The target was free methionine-R-sulfoxide reductase from the Terrabacteria group.

Target sequence: MNYVFLLESAKSLLQDSPNNLSLLSNASAFIKDNFDNLNWVGFYLFDGTKLTLGPFQGKVACEIIHPGRGVCGTAYVTKETQVIPDVHAIDNHIACDAASMSETVIPIMNHGEVWGVFDLDAPITNRFDEEFVDFLQKYVEILTKYIDFNKSLI

Starting binder sequence: MKKNKKETEEFIEEIDELLEELEKIFENPDPKKSEKVMKKTLKALERIMKYDPELKDKMEGAYKKLAEHKNLIDARVILRVIKKFLKQ

Every structure and outcome below was computed, and none was measured in an assay.

## Variant 1: V77->Q

With V77->Q, the binder was predicted to hold the target far less firmly. V77, on binder helix 4, had packed against target S9, S12 and L13. The variant had no reliable bound arrangement, so a poor fit for the longer, polar glutamine could only be inferred.

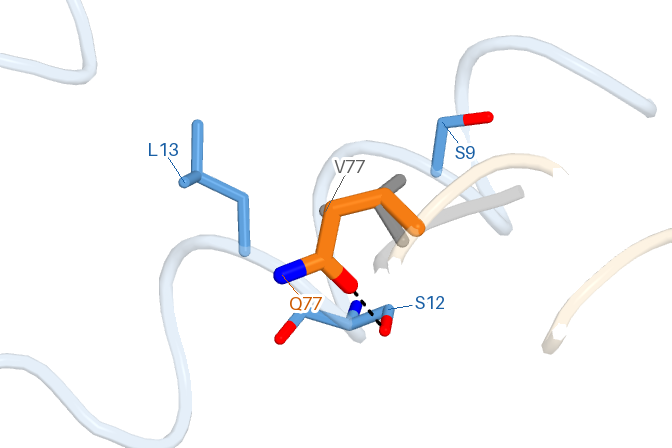
V77->Q beside target S9, S12 and L13, with the old side chain gray, the new one orange and target residues blue. In every panel, a dashed line is a polar contact in that particular model; only those that persist from model to model count as bonds in the text.

## Variant 2: K65->Y

Introduced into helix 3, K65->Y was a predicted setback for binding. The lysine had hydrogen-bonded to target N34, whereas tyrosine bonded to and rested against D33. Binder K58 lost contact with target F5, and binder F85 with target E8, suggesting that the ring disturbed packing elsewhere.

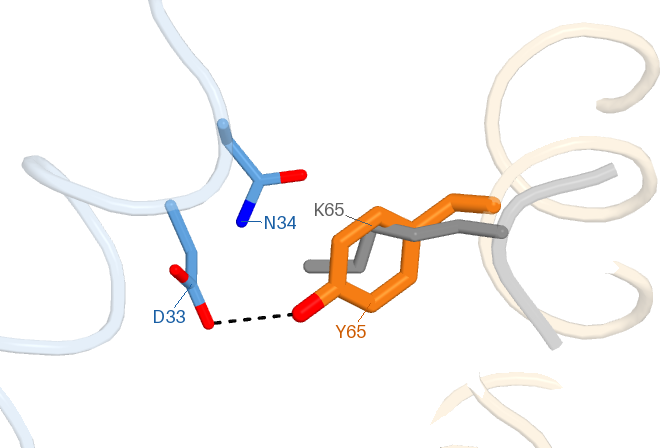
K65->Y with target D33 and N34.

## Variant 3: F85->I

Modeled next was F85->I, which appeared to impair binding. The helix 4 ring had spanned target V4, F5 and E8. Isoleucine reached only F5, and binder K58 lost its F5 contact. Hydrophobicity alone was apparently not enough here.

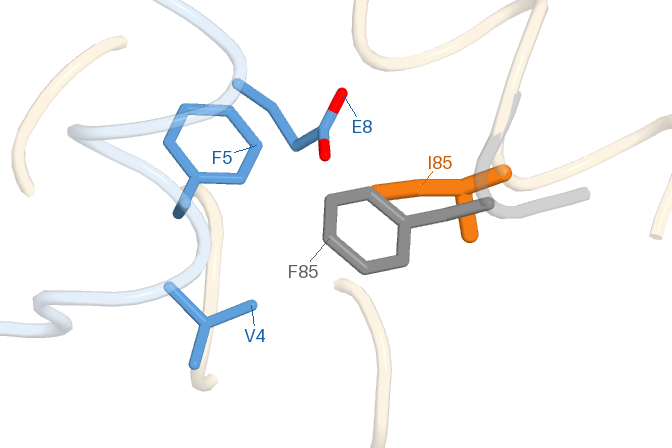
F85->I with target V4, F5 and E8.

## Variant 4: K58->Y/I73->L/F85->Y

With K58->Y/I73->L/F85->Y, the predicted hold on the target was weaker. Y58 added target V4 to the lysine's N2 and F5 contacts, while L73 gave up a faint touch on L13. Y85 kept no steady contact, and binder I82 lost target F5. Lost packing at 85 was a plausible cause, though no mutation was isolated.

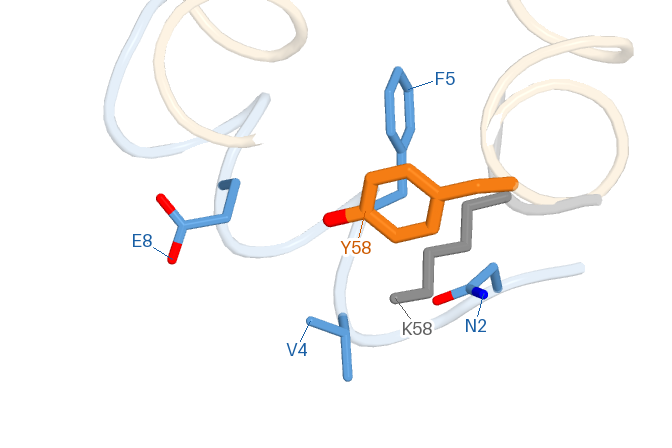
K58->Y with target N2, V4, F5 and E8.

## Variant 5: V81->L

V81->L was a large setback for predicted binding. On helix 4, the valine had sat against target F5, E8 and S9. The leucine variant could not be placed on the target with confidence, perhaps because the site had no room for a longer side chain.

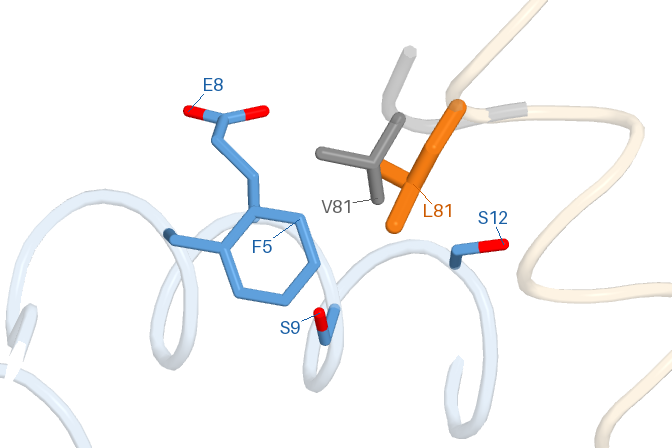
V81->L with target F5, E8, S9 and S12.

## Variant 6: V77->E/K84->Q

In the model, V77->E/K84->Q appeared to impair binding severely, and no dependable complex emerged. Glutamate put a charge where valine had packed on target S9, S12 and L13. Glutamine removed the charge that had paired binder K84 with target E8. Position 77 was suspect after variant 1, but either mutation could have contributed.

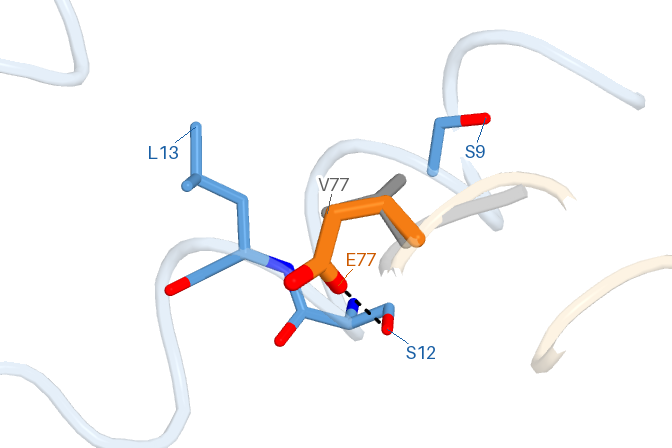
V77->E with target S9, S12 and L13.

## Variant 7: K58->M

With K58->M, the binder was predicted to hold the target more firmly. This helix 3 position packed against target N2 and F5 both before and after. Methionine is long and flexible like lysine but uncharged, which probably suited the aromatic F5 better. This became the working design.

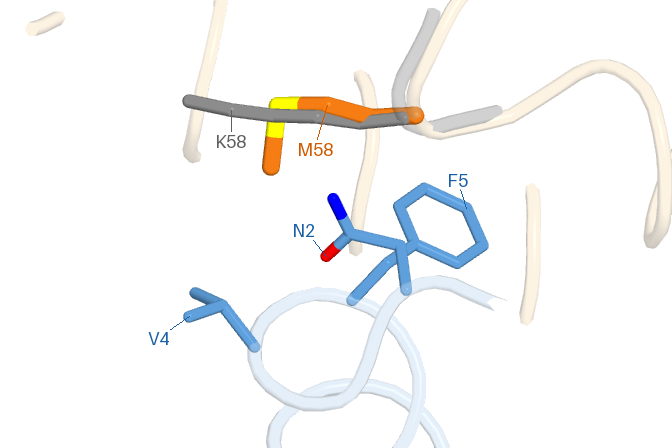
K58->M with target N2, V4 and F5.

## Variant 8: V81->T

Introduced into the working design, V81->T was about neutral for predicted binding. Threonine, nearly valine's shape, kept the packing on target F5 and E8 and hydrogen-bonded to S9. That bond may only have repaid the cost of taking a hydroxyl out of water. The mutation was not kept.

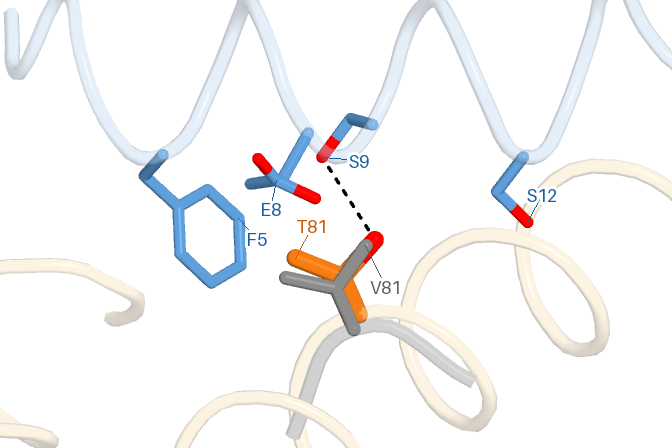
V81->T with target F5, E8, S9 and S12.

## Variant 9: K3->R/E21->K/K24->E

The modeled mutations K3->R/E21->K/K24->E appeared to leave binding essentially unaffected. Binder position 3 lay in a loop, and 21 and 24 in helix 1. None had steady target contact before or after, and the working design stayed unchanged.

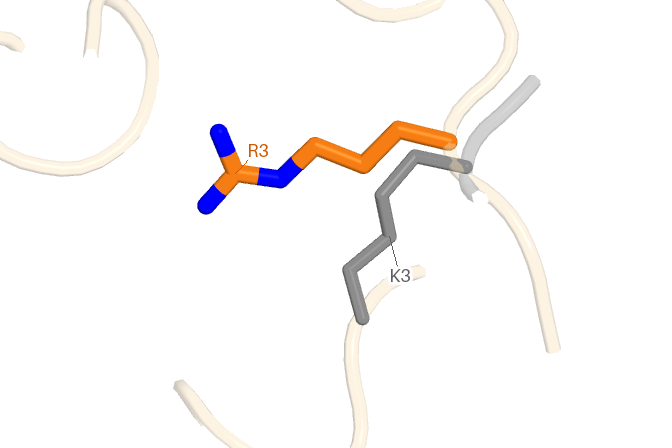
K3->R, with no target residue near enough to draw.

## Variant 10: I12->V/D74->M/V81->T

With I12->V/D74->M/V81->T, the predicted hold was firmer. On helix 4, M74 packed against target F30, where aspartate had made no steady contact. T81 again bonded to target S9, and binder position 12 stayed off the interface. Binder K65 lost its bond to target N34, and K84 lost both its E8 packing and its proximity to the like-charged K11.

Since V81->T alone had been neutral, the new hydrophobic contact was a likely, though unisolated, source of the gain. All three mutations were carried forward.

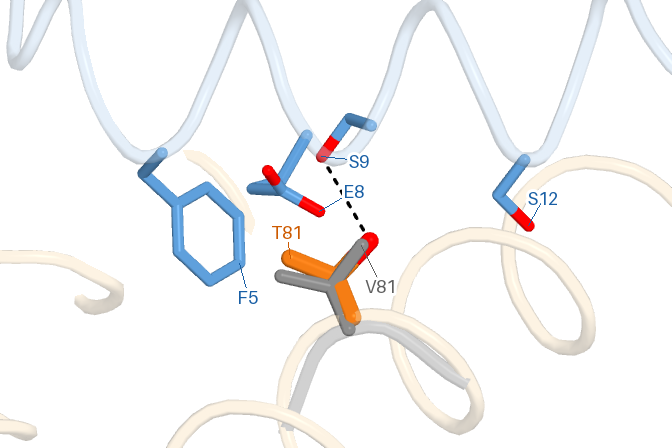
V81->T with target F5, E8, S9 and S12.

## Variant 11: M58->I/V77->H/F85->W

M58->I/V77->H/F85->W was a major predicted setback. I58 lost target V4, which methionine reached in the working design. H77 hydrogen-bonded to target S12 but lost S9, and W85 bonded to E8 but lost F5. Binder R80 lost its packing and backbone bond at S12, while K65 exchanged a backbone bond to target D33 for a salt bridge with D36. New polar contacts apparently could not replace close packing, though no single mutation could be blamed.

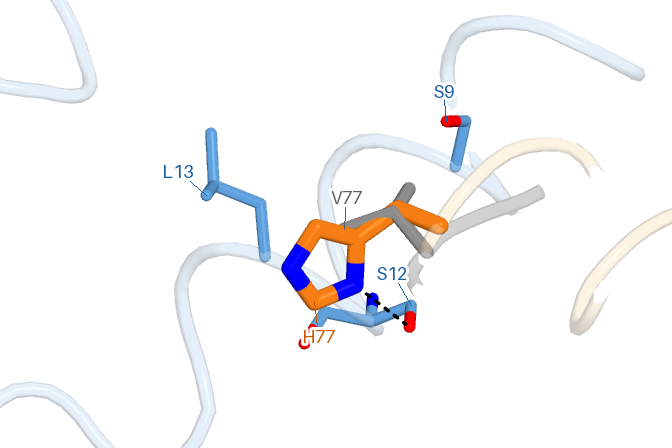
V77->H with target S9, S12 and L13.

## Variant 12: E27->K/I82->V

Modeled together, E27->K/I82->V appeared to enhance binding. Binder position 27, on helix 1, had no steady contact either way. V82 packed on target F5 as isoleucine had, and binder K84 regained its packing on target E8. The smaller valine may have let helix 4 settle better, but the charge reversal could also have mattered. Both entered the working design.

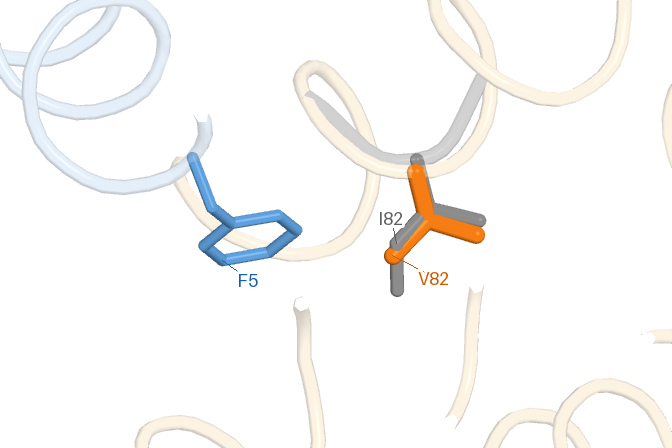
I82->V with target F5.

## Variant 13: M58->E

With M58->E, the binder was expected to hold the target less firmly. Glutamate still touched target N2 and F5 and added a hydrogen bond to N2, but lost V4. As with the original lysine, a charge seemed to suit this largely hydrophobic patch less well than methionine did.

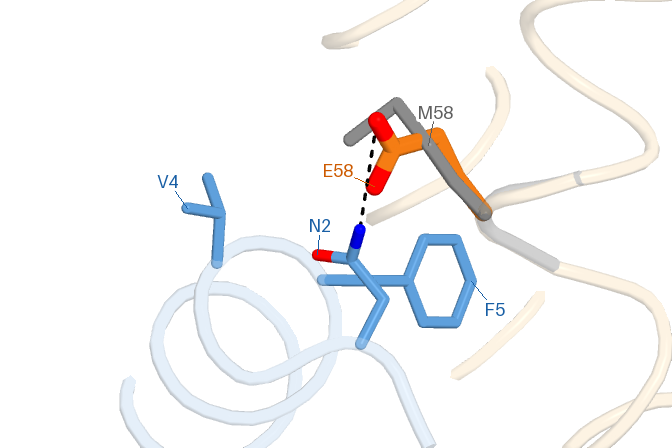
M58->E with target N2, V4 and F5.

## Variant 14: A62->V

Introduced into helix 3, A62->V was roughly neutral for predicted binding. Valine kept alanine's contact with target F5 and also reached M1. The extra contact, at the very end of the target chain, apparently added little, and alanine was retained.

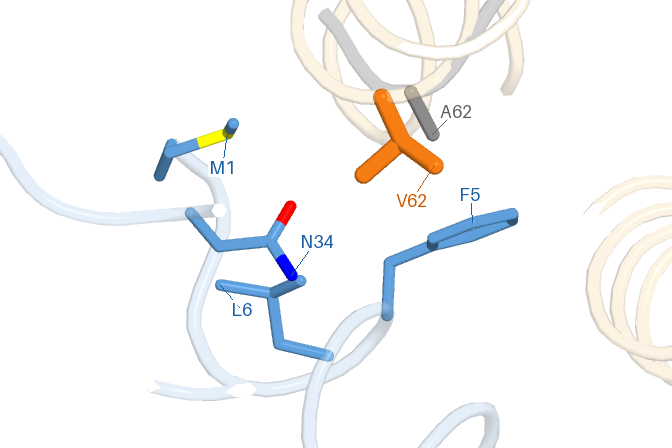
A62->V with target M1, F5, L6 and N34.

## Variant 15: A62->V/T81->G/V82->I

In the model, A62->V/T81->G/V82->I appeared to impair binding greatly. V62 and I82 still touched target F5, but G81 only grazed it and lost threonine's E8 and S9 contacts. Binder M58 lost target V4, and K65 lost D33 and N34. V62 and I82 had each been tolerated earlier, so suspicion fell on glycine, which leaves a gap and tends to destabilize helices.

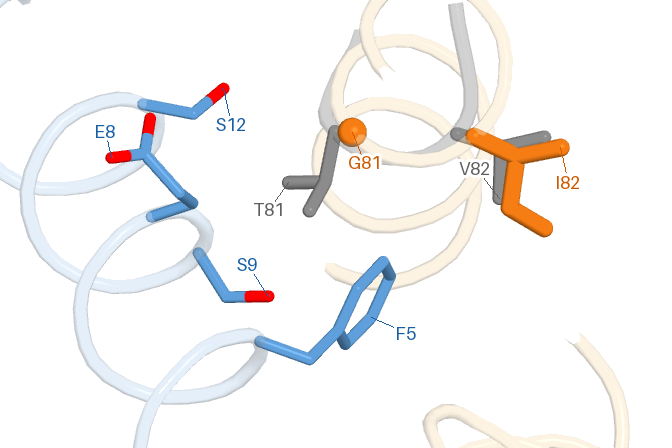
T81->G and V82->I with target F5, E8, S9 and S12.

## Variant 16: A62->G/I73->V/F85->M

With A62->G/I73->V/F85->M, the predicted hold loosened. G62 lost alanine's contact with target F5, while V73 still only brushed L13. M85 kept the ring's contacts with V4, F5 and E8. Either the missing side chain at 62 or the loss of aromatic shape at 85 might have accounted for the decline.

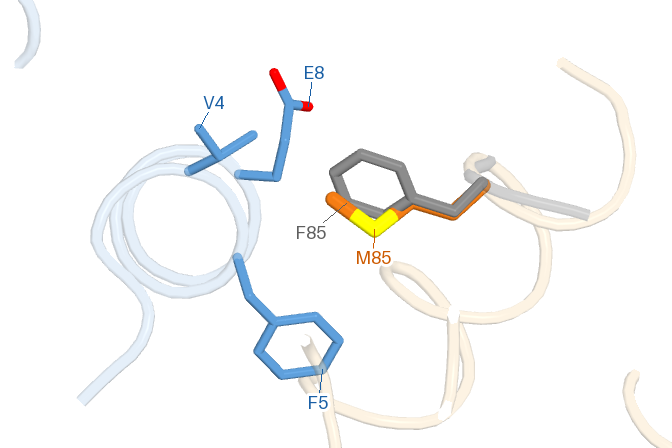
F85->M with target V4, F5 and E8.

## Variant 17: A62->S/K87->Q

A62->S/K87->Q was an improvement for predicted binding. Serine packed on target F5 as alanine had, binder position 87 on helix 4 had no steady contact either way, and binder K65 lost its packing on target N34. These contacts did not explain the gain. Both mutations were kept.

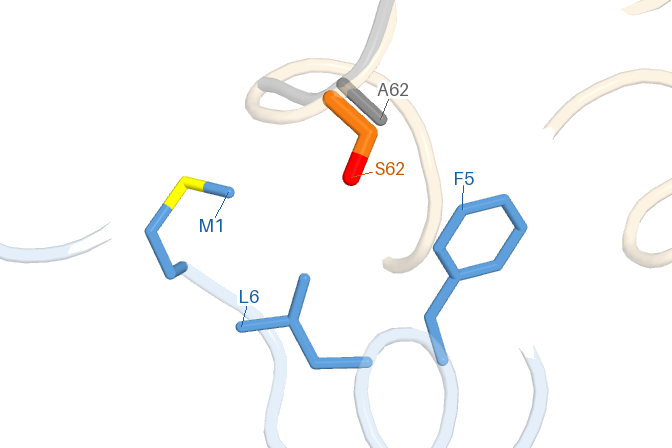
A62->S with target M1, F5 and L6.

## The resulting design

Variant 17 was the best overall, with a confidently modeled interface and far better predicted binding than the start. It carried I12->V/E27->K/K58->M/A62->S/D74->M/V81->T/I82->V/K87->Q.

Final binder sequence: MKKNKKETEEFVEEIDELLEELEKIFKNPDPKKSEKVMKKTLKALERIMKYDPELKDMMEGSYKKLAEHKNLIMARVILRTVKKFLQQ

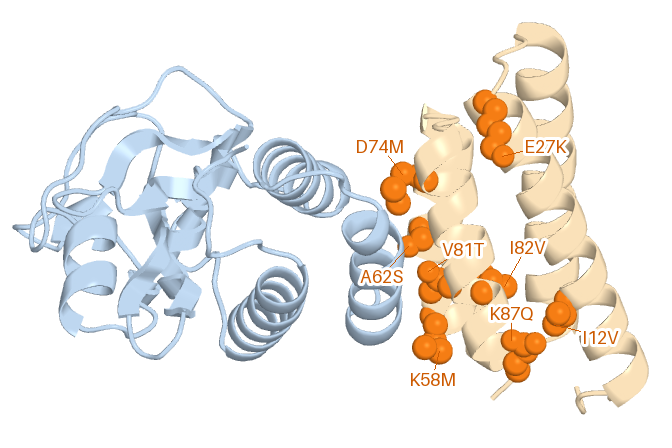
The final complex, with the target pale blue, the binder pale orange and side chains that differ from the start as orange spheres.

## What the predictions favored

The predictions favored close packing around target F5, supplied by binder M58, M59, S62, T81, V82 and F85. Position 58 did best with a flexible, uncharged side chain, and 85 with phenylalanine spanning target V4, F5 and E8. Compact residues suited the rest of the tested core: valine at 77, valine or threonine at 81, and alanine, valine or serine at 62.

Methionine at 74, against target F30, and valine at 82 each arrived in an improved variant, though neither was tested alone. Salt bridges from binder R76 and R80 to target D16, and from K84 to E8, flanked the packing in both the starting and final designs.

The predictions disfavored longer polar residues at 77, leucine at 81, charge at 58, tyrosine at 65 and isoleucine at 85. Glycine at 62 or 81 appeared only in poorer combinations. New hydrogen bonds brought no predicted benefit in variants that gave up packing to make them.